# Nanobody substitutions against a bacterial MIP18 family-like domain-containing protein

The target is a bacterial MIP18 family-like domain-containing protein: MSGKPYKMNSNNLKEKIMETLHKVIDPETGIDVVSMGLIKKLEVTDDEKVELIFSPSMPTCPLGFKLAFDIRNAISQVEGVRQIDMQVTDFIYADKLNQILSEVDRTL

The starting nanobody, numbered sequentially like the target, is: QVQLQESGGGLVQAGGSLRLSCAASGRLFSRDVMGWFRQAPGKEREFVAAIIWGGRIINYADSVKGRFTISRDNAKNTVYLQMNSLKPEDTAVYYCAAFVFLRDGGVDLYWGQGTQVTVSS

Structure prediction before any mutation:
């Protein structure tokens, strides 16, 4: 028991991430992105990598960009998160937005 | 707080060129995203181009790729959109946008007032 590497409980970290995402509000509906069903996948791996899929409710609206950035930035503030792999789906600009999201990580 | 001021719109014949400018007041950081969106009458505002303030990756909507170029001048706190080979379908109000990543986990979205681009056939 003592002497083994200690890892964060991935279920505890996942719960904290879900809590944070409940604070990300779609301004058109006033409802958070989790309750709206816009988070299609959320997993936390053993090395504290967050994998998530976001599908905006309006596939052509610029709000999809802001909400994706909101989600990414909110998760980045959660203690224990070491890496975020976020993919946007069901959005006319998904490929472009996914490229931007990957570059945001590399610039700082 | 960031304030955005577009300029450079106008009336131009098909095949022509225009250069839009967006001057930002306030500080932008390397992770912030600047971009251009456009809205034609009766349509939703659509993505045109984006650039990361401190990065080199540039993204374009497929409809403008090869004709439009986004660039930035960090010293002037300004983003540009060079629009070549303009088509009547490019007629819209063009909006500058800034996505400012906050330290507390939020992202602020700022819009300019818009500049009209009208492409006559």
């Amino acid at each position: 028991m003592s002497g083994k590497p200690y890892k964060m409980n991935s279920n505890n970290l996942k719960e904290k991430i879900m809590e944070t995402l409940h604070k990300v509000i779609d301004p058109e509906t006033g409802i958070d992105v989790v309750s709206m069903g816009l988070i299609k996948k959320l997993e936390v791996t053993d090395d504290e990598k967050v994998e998530l899929i976001f599908s905006p409710s309006m596939p052509t609206c610029p709000l999809g960009f802001k909400l994706a950035f909101d989600i990414r930035n909110a998760i980045s503030q959660v203690e224990g998160v070491r890496q975020i792999d976020m993919q946007v789906t069901d959005f006319i600009y998904a490929d472009k937005l996914n490229q931007i999201l990957s570059e945001v990580d590399r610039t700082l | 707080q960031v304030q955005l001021q577009e300029s450079g719109g106008g009336l131009v014949q098909a095949g022509g060129s225009l250069r839009l400018s967006c001057a930002a007041s306030g500080r932008l950081f390397s992770r912030d995203v600047m971009g251009w969106f456009r809205q034609a009458p009766g349509k939703e505002r659509e993505f045109v181009a984006a650039i990361i303030w401190g990065g080199r990756i540039i993204n374009y909507a497929d409809s403008v790729k090869g004709r439009f170029t986004i660039s930035r001048d960090n010293a002037k706190n300004t983003v540009y959109l060079q629009m070549n080979s303009l088509k009547p379908e490019d007629t819209a109000v063009y909006y500058c946008a800034a996505f400012v990543f906050l330290r507390d986990g939020g992202v602020d979205l700022y819009w300019g007032q818009g500049t009209q681009v009208t492409v006559s056939s």

All structures and binding effects here are computed predictions, not measurements.

## Phe99→Asn

Is Phe99→Asn in CDR3 predicted to favour or disfavour binding? It strongly disfavours it. The binder's Phe99 rests against Phe65, Lys66 and Phe69 on a target helix, while the variant has no reliable pose. A small polar amide probably cannot cover this greasy patch.

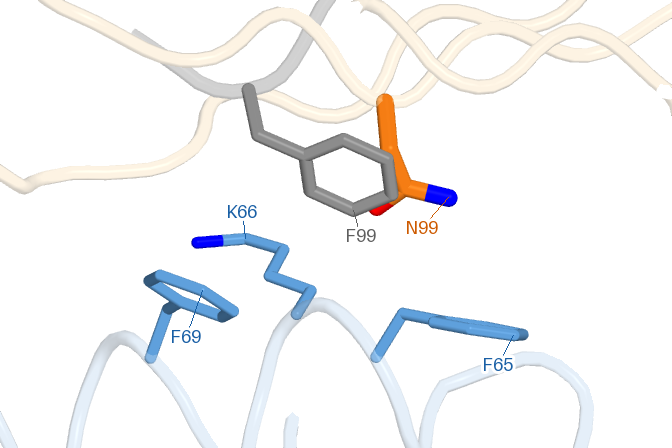
Phe99→Asn beside target Phe65, Lys66 and Phe69, with the old side chain gray, the new one orange and target residues blue. The close-ups each come from a single predicted structure, whose polar contacts are dashed; the text goes by what most predictions agree on, which may be fewer bonds.

## Ile52→Met

How would Ile52→Met in CDR2 change engagement with the target? Predicted engagement is much weaker. Isoleucine fits against the target's helical Ile100, Glu103 and Val104, but methionine yields no convincing complex. It is also hydrophobic, so its longer, unbranched shape may be the problem.

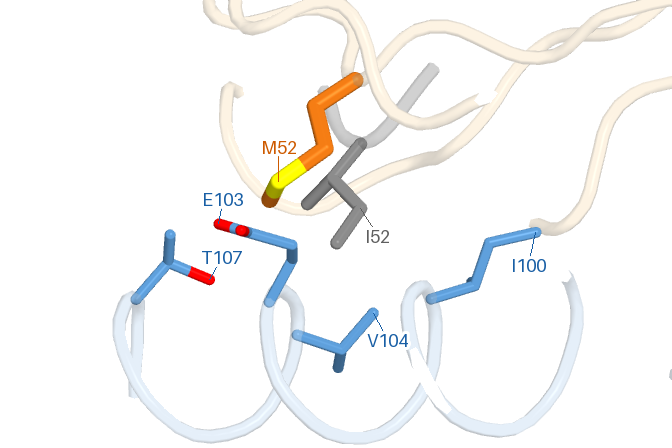
Ile52→Met with target Ile100, Glu103, Val104 and Thr107.

## Arg103→Gly

Would you expect Arg103→Gly in CDR3 to destabilise the complex? Yes, it is predicted to do so severely, leaving no dependable pose. The arginine only grazes target Gln77, so contacts do not explain this. Glycine may loosen the loop or remove a useful charge.

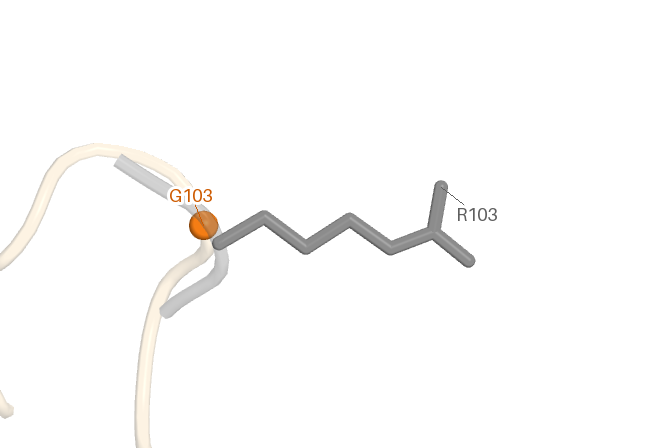
Arg103→Gly, with no target residue near enough to draw.

## Leu109→Gln

What does Leu109→Gln in CDR3 do to the strength of the complex? It greatly weakens the modelled complex, whose arrangement becomes uncertain. Leucine lies against target Lys66, whose long hydrocarbon stem probably suits a nonpolar neighbour better than an amide.

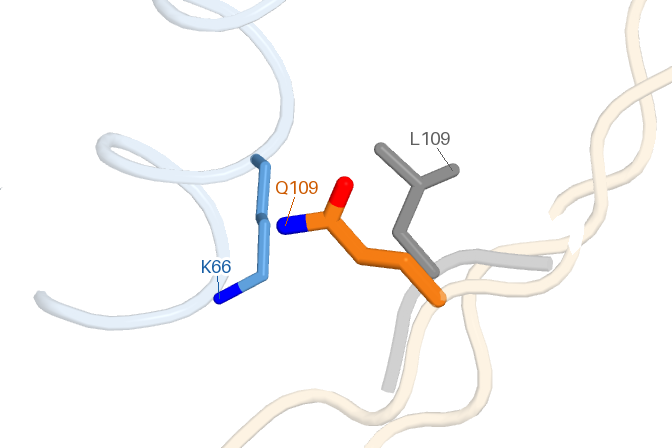
Leu109→Gln overlaid on the earlier design's pose, with target Lys66.

## Phe99→Tyr

Is Phe99→Tyr favourable or unfavourable for binding? It is predicted to be highly unfavourable. Tyrosine keeps target Phe65 and Lys66 and hydrogen-bonds to the Pro62 backbone, but gives up Phe69. The binder's Arg31 and Asn59 also lose target Leu108 and Ile100, respectively. Accommodating the hydroxyl seems to shift the whole fit.

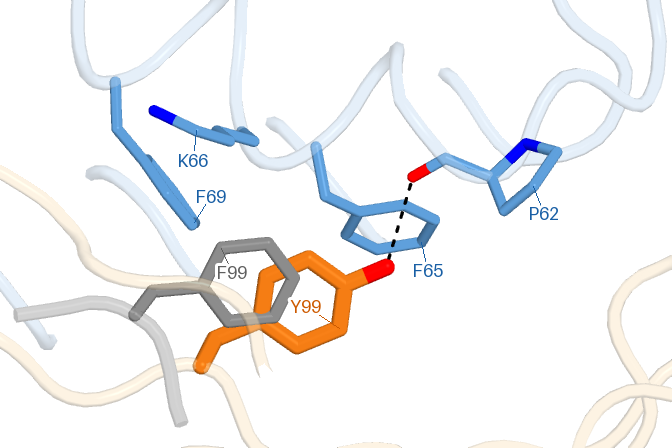
Phe99→Tyr with target Pro62, Phe65, Lys66 and Phe69.

## Gly105→Met/Val107→Arg

How would Gly105→Met/Val107→Arg, both in CDR3, alter engagement? Predicted engagement falls sharply, and no trustworthy pose remains. In the current lead, Gly105 makes backbone hydrogen bonds with target Asn73 and Ala74. The binder's Val107 bonds through its backbone to target Lys66 and Asp70 and nestles against Phe69, Asp70 and Asn73. Long side chains could crowd this close approach, though neither substitution can be singled out.

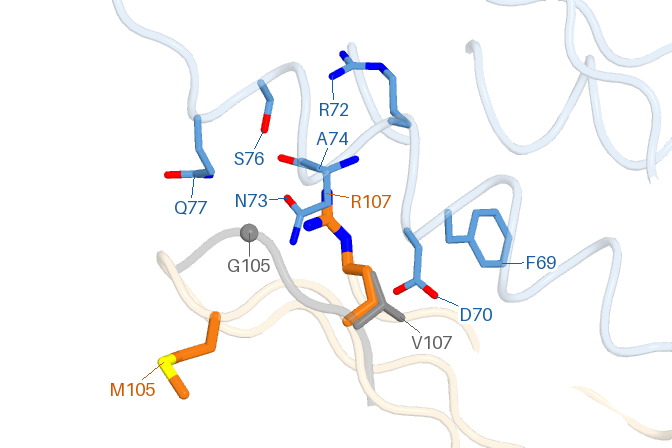
Gly105→Met/Val107→Arg overlaid on the earlier design's pose, near target Phe69, Asp70, Asn73 and Ala74.

## Val107→Thr

Would you expect Val107→Thr to destabilise the complex? No, the complex is predicted to be stabilised, and this variant becomes the current lead. Threonine retains the backbone bonds and the packing on target Phe69 and Asp70, and adds a hydrogen bond to Asp70. A hydroxyl on a valine-sized side chain apparently outweighs the contacts with target Asn73 lost here and at binder Gly105.

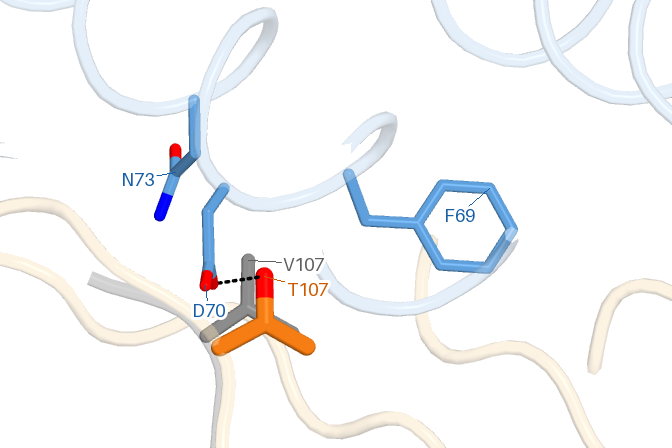
Val107→Thr with target Phe69, Asp70 and Asn73.

## Arg103→Lys

What does Arg103→Lys do to the complex's strength? Nothing notable is predicted, so the current lead stays. Lysine, like arginine, merely brushes target Gln77, while binder Arg56 gains a salt bridge to target Glu103. Given the glycine result, a long or positive side chain may be what matters here.

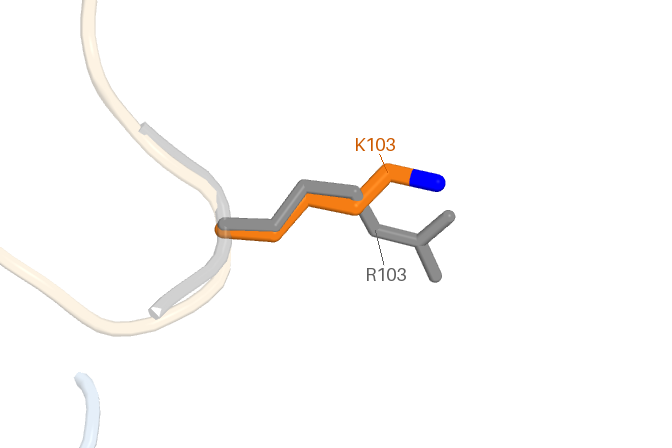
Arg103→Lys, with no target residue within drawing range.

## Ile52→Val/Asp104→Gly

Does Ile52→Val/Asp104→Gly, in CDR2 and CDR3, favour or disfavour binding? It favours predicted binding, and both substitutions enter the current lead. Valine preserves isoleucine's packing on target Glu103 and Val104, keeping the branched shape that methionine lacks. The binder's Asp104 hardly reaches target Gln77, whereas glycine hydrogen-bonds to it through the backbone, perhaps because the loop turns more freely. Either substitution, or both, could supply the gain.

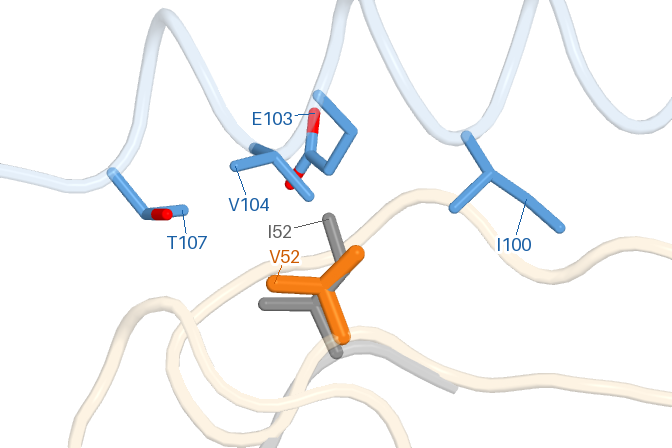
Ile52→Val with target Ile100, Glu103, Val104 and Thr107.

## Ile57→Leu/Leu109→Ile

How would Ile57→Leu/Leu109→Ile, in CDR2 and CDR3, affect engagement? It weakens predicted engagement, and neither substitution is kept. The binder's Leu57 still lies on target Glu103, adding a backbone hydrogen bond to it and packing against Gln99. Its Ile109 meets target Lys66 as leucine does. These contacts do not account for the decline.

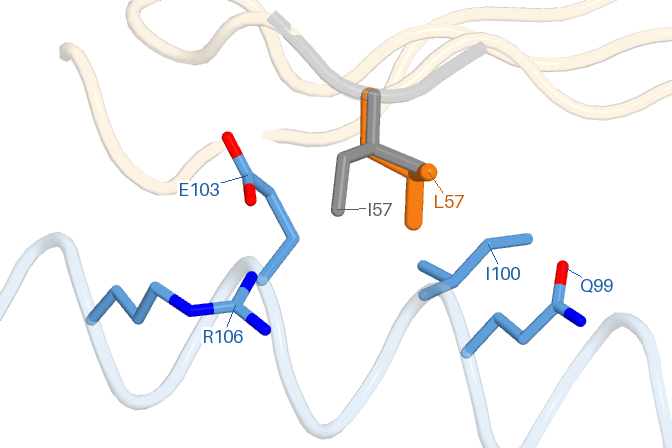
Ile57→Leu with target Gln99, Ile100, Glu103 and Arg106.

## Arg31→Lys

Would you expect Arg31→Lys in CDR1 to destabilise the complex? No, it stabilises the modelled complex and joins the current lead. Arginine only skims target Val104, Thr107 and Leu108. Lysine packs against Val104 and hydrogen-bonds to the target backbone at Val104 and Thr107, while binder Ser30 bonds to the Leu108 backbone. The compact amine probably suits the exposed carbonyls where this helix ends, despite the like charge of nearby target Arg72.

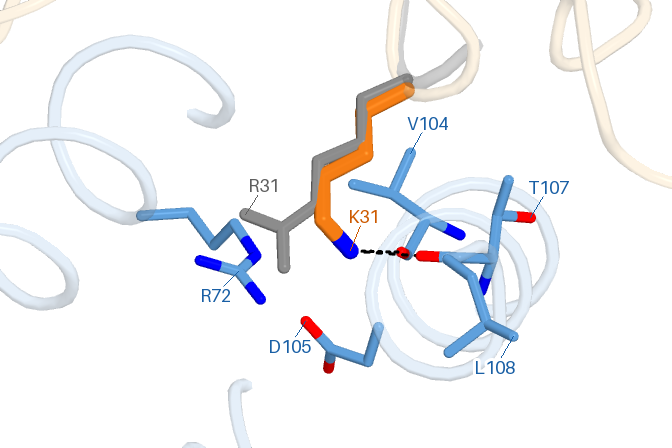
Arg31→Lys with target Arg72, Val104, Thr107 and Leu108.

## Gly106→Tyr

What does Gly106→Tyr in CDR3 do to the strength of the complex? Predicted strength hardly moves, and the current lead keeps glycine. Tyrosine preserves the backbone bond to target Asn73, spreads over Lys23, Val24, Asp70 and Ala74, and hydrogen-bonds to the Lys23 backbone. Binder Gly105 gains backbone bonds to target Asn73 and Gln77. There seems to be room for a ring, but extra contact need not bring a benefit.

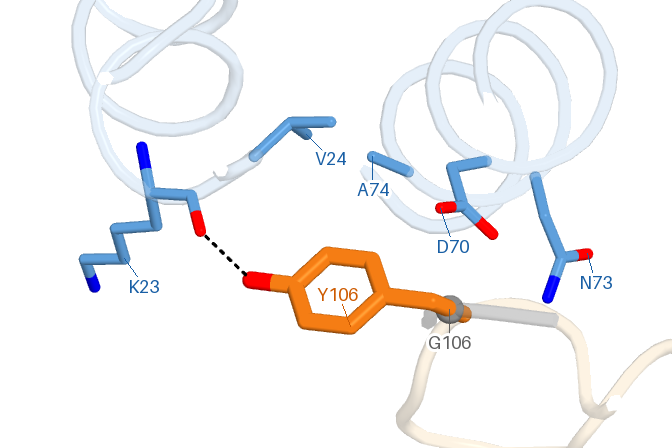
Gly106→Tyr with target Lys23, Val24, Asp70, Asn73 and Ala74.

## Thr107→His

Is Thr107→His in the binder's CDR3 favourable or unfavourable? It is very unfavourable for predicted binding, with no credible pose. Threonine sits against target Phe69 and hydrogen-bonds to Asp70, with its backbone tied to Lys66 and Asp70. Histidine can also donate a hydrogen bond, but is probably too bulky for a site that accepts valine and threonine.

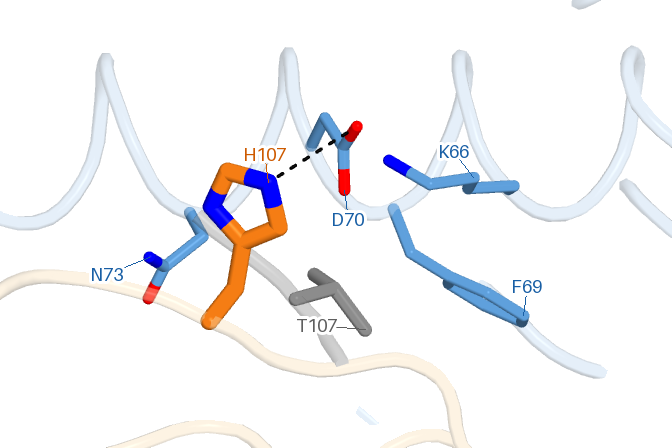
Thr107→His with target Lys66, Phe69, Asp70 and Asn73.

## Gly105→Asn

How would Gly105→Asn change engagement? Modelled engagement weakens, so glycine stays. Glycine lies just within reach of target Asn73 and Gln77, while asparagine leans on Ala74. Binder Leu102 and Arg103 gain backbone bonds to target Gln77, and binder Gly104 to Asn73. The added bonds do not explain a loss, but the turn may prefer glycine's flexibility.

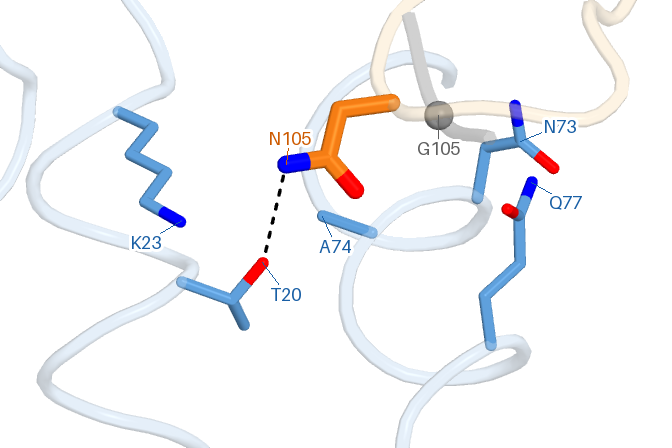
Gly105→Asn with target Asn73, Ala74 and Gln77.

## Phe101→Asn

Would you expect Phe101→Asn in CDR3 to destabilise the complex? Yes, substantial destabilisation is predicted. Phenylalanine bridges target Phe69 and Asn73 on one helix and Val104 on another, whereas asparagine scarcely reaches Asn73. Binder Ile57 also loses its backbone bond to target Glu103. Removing the ring probably leaves a hydrophobic gap between the partners.

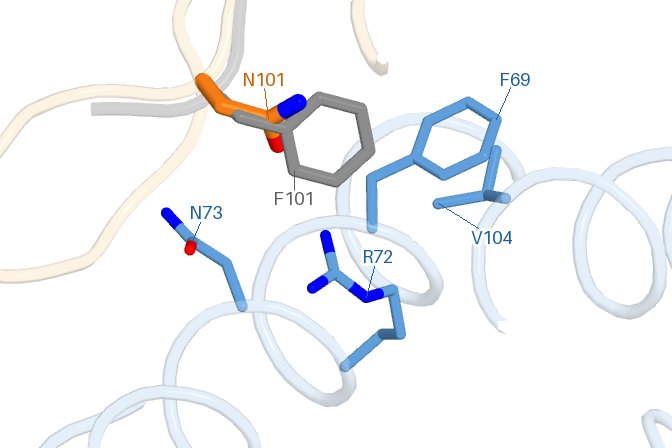
Phe101→Asn with target Phe69, Arg72, Asn73 and Val104.

## Ile57→Tyr/Gly105→Ser

What does Ile57→Tyr/Gly105→Ser do to the complex's strength? It is predicted to weaken it greatly. Tyrosine extends over target Gln99, Ile100 and Glu103 and hydrogen-bonds to Gln99, but lacks isoleucine's backbone bond to Glu103. Serine, like asparagine, settles against target Ala74. The binder's framework gains contacts with target Pro62 and Lys96, while its Ser30 and Lys31 lose their bonds to target Leu108 and Val104. The binder may be tilting, through either substitution or both.

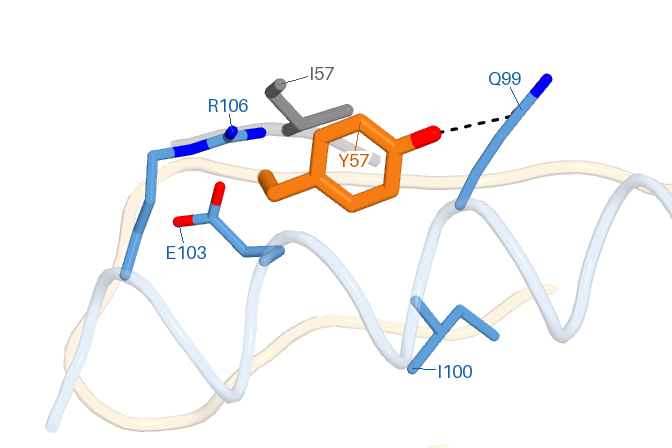
Ile57→Tyr with target Gln99, Ile100, Glu103 and Arg106.

## Gly55→Ser

Does Gly55→Ser in CDR2 favour or disfavour binding? It disfavours binding in the prediction and is not retained. Both residues make only glancing contact with target Glu103 and Thr107. However, binder Lys31 loses its bonds to the target backbone, and binder Arg56 its backbone bond to Glu103. A side chain here may reshape the turn and displace its neighbours.

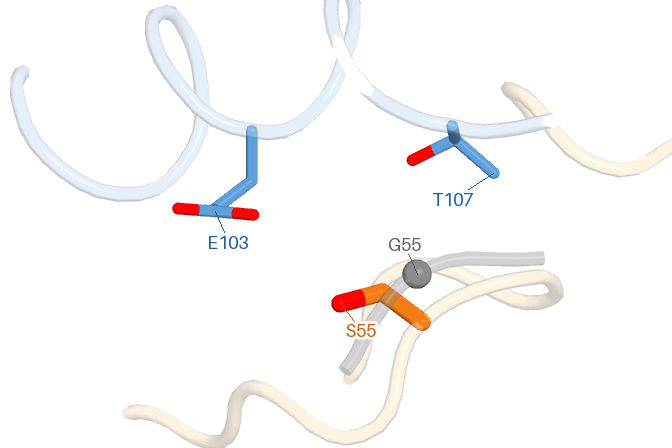
Gly55→Ser with target Glu103 and Thr107.

## Phe99→Leu

How would Phe99→Leu alter engagement? It weakens predicted engagement, though less drastically than asparagine or tyrosine. Leucine keeps target Lys66 and Phe69 but misses Phe65. Binder Val33 and Phe101 lose target Phe69 and Asn73, respectively, while binder Arg45 and Trp111 gain Pro62. Hydrophobicity seems to meet only part of the need, with phenylalanine's full ring fitting best.

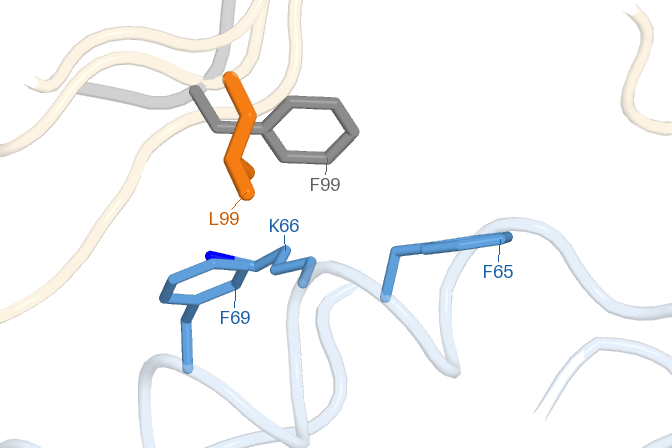
Phe99→Leu with target Phe65, Lys66 and Phe69.

## Val33→Glu/Gly55→Arg

Would you expect Val33→Glu/Gly55→Arg, in CDR1 and CDR2, to destabilise the complex? Yes, the predicted loss is large, and no well-defined pose emerges. Valine touches target Phe69 and Ile100, a nonpolar setting that probably suits glutamate poorly. Arginine replaces a glycine at the edge of target Glu103 and Thr107, where even serine is unfavourable, so both substitutions could contribute.

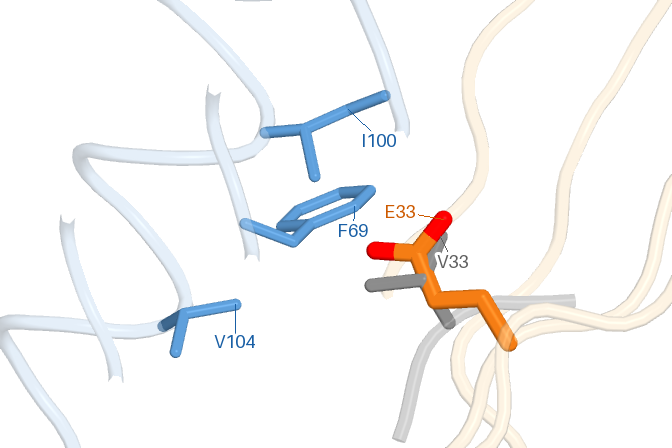
Val33→Glu with target Phe69, Ile100 and Val104.

## The resulting design

The best design carries Arg31→Lys/Ile52→Val/Asp104→Gly/Val107→Thr and is predicted to bind far better than the starting nanobody, with a confidently modelled interface.

Its sequence is: QVQLQESGGGLVQAGGSLRLSCAASGRLFSKDVMGWFRQAPGKEREFVAAIVWGGRIINYADSVKGRFTISRDNAKNTVYLQMNSLKPEDTAVYYCAAFVFLRGGGTDLYWGQGTQVTVSS

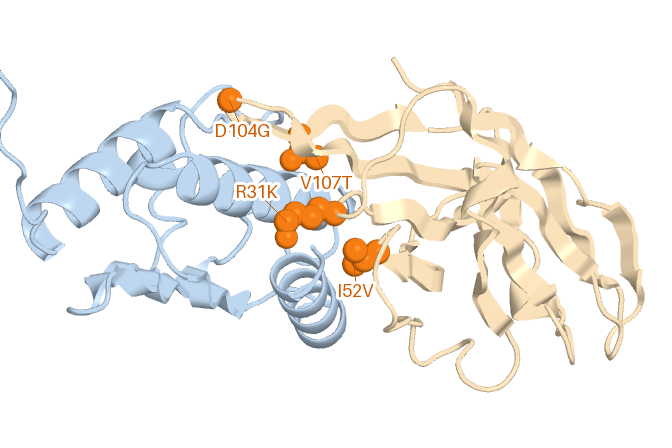
The final complex, with the target pale blue, the binder pale orange and side chains that differ from the start as orange spheres.

## What this target wants from a binder

The predictions favour hydrophobic cover for the target's Phe65, Phe69, Ile100 and Val104. Phenylalanines at binder positions 99 and 101 are central, supported by Val33, a compact branched residue at 52, and Leu109 against target Lys66. In the framework, left unvaried, Phe37 and Phe47 extend this cover, Glu44 hydrogen-bonds to target Thr60, and Asp62 pairs with target Lys96.

Around that core, the predictions favour precisely placed polar groups: threonine at binder position 107 for target Asp70, lysine at 31 for the target backbone at Val104 and Thr107, and a CDR3 backbone that reaches target Asn73 and Gln77. Glycine is preferred at binder positions 55 and 105 and fits at 104, while 103 accepts arginine or lysine and 106 tolerates tyrosine.

They argue against polar replacements in the hydrophobic core, methionine at binder position 52, bulk at 107 and glycine at 103. Extra contacts alone are a poor guide, since several variants gain them with no improvement in predicted binding.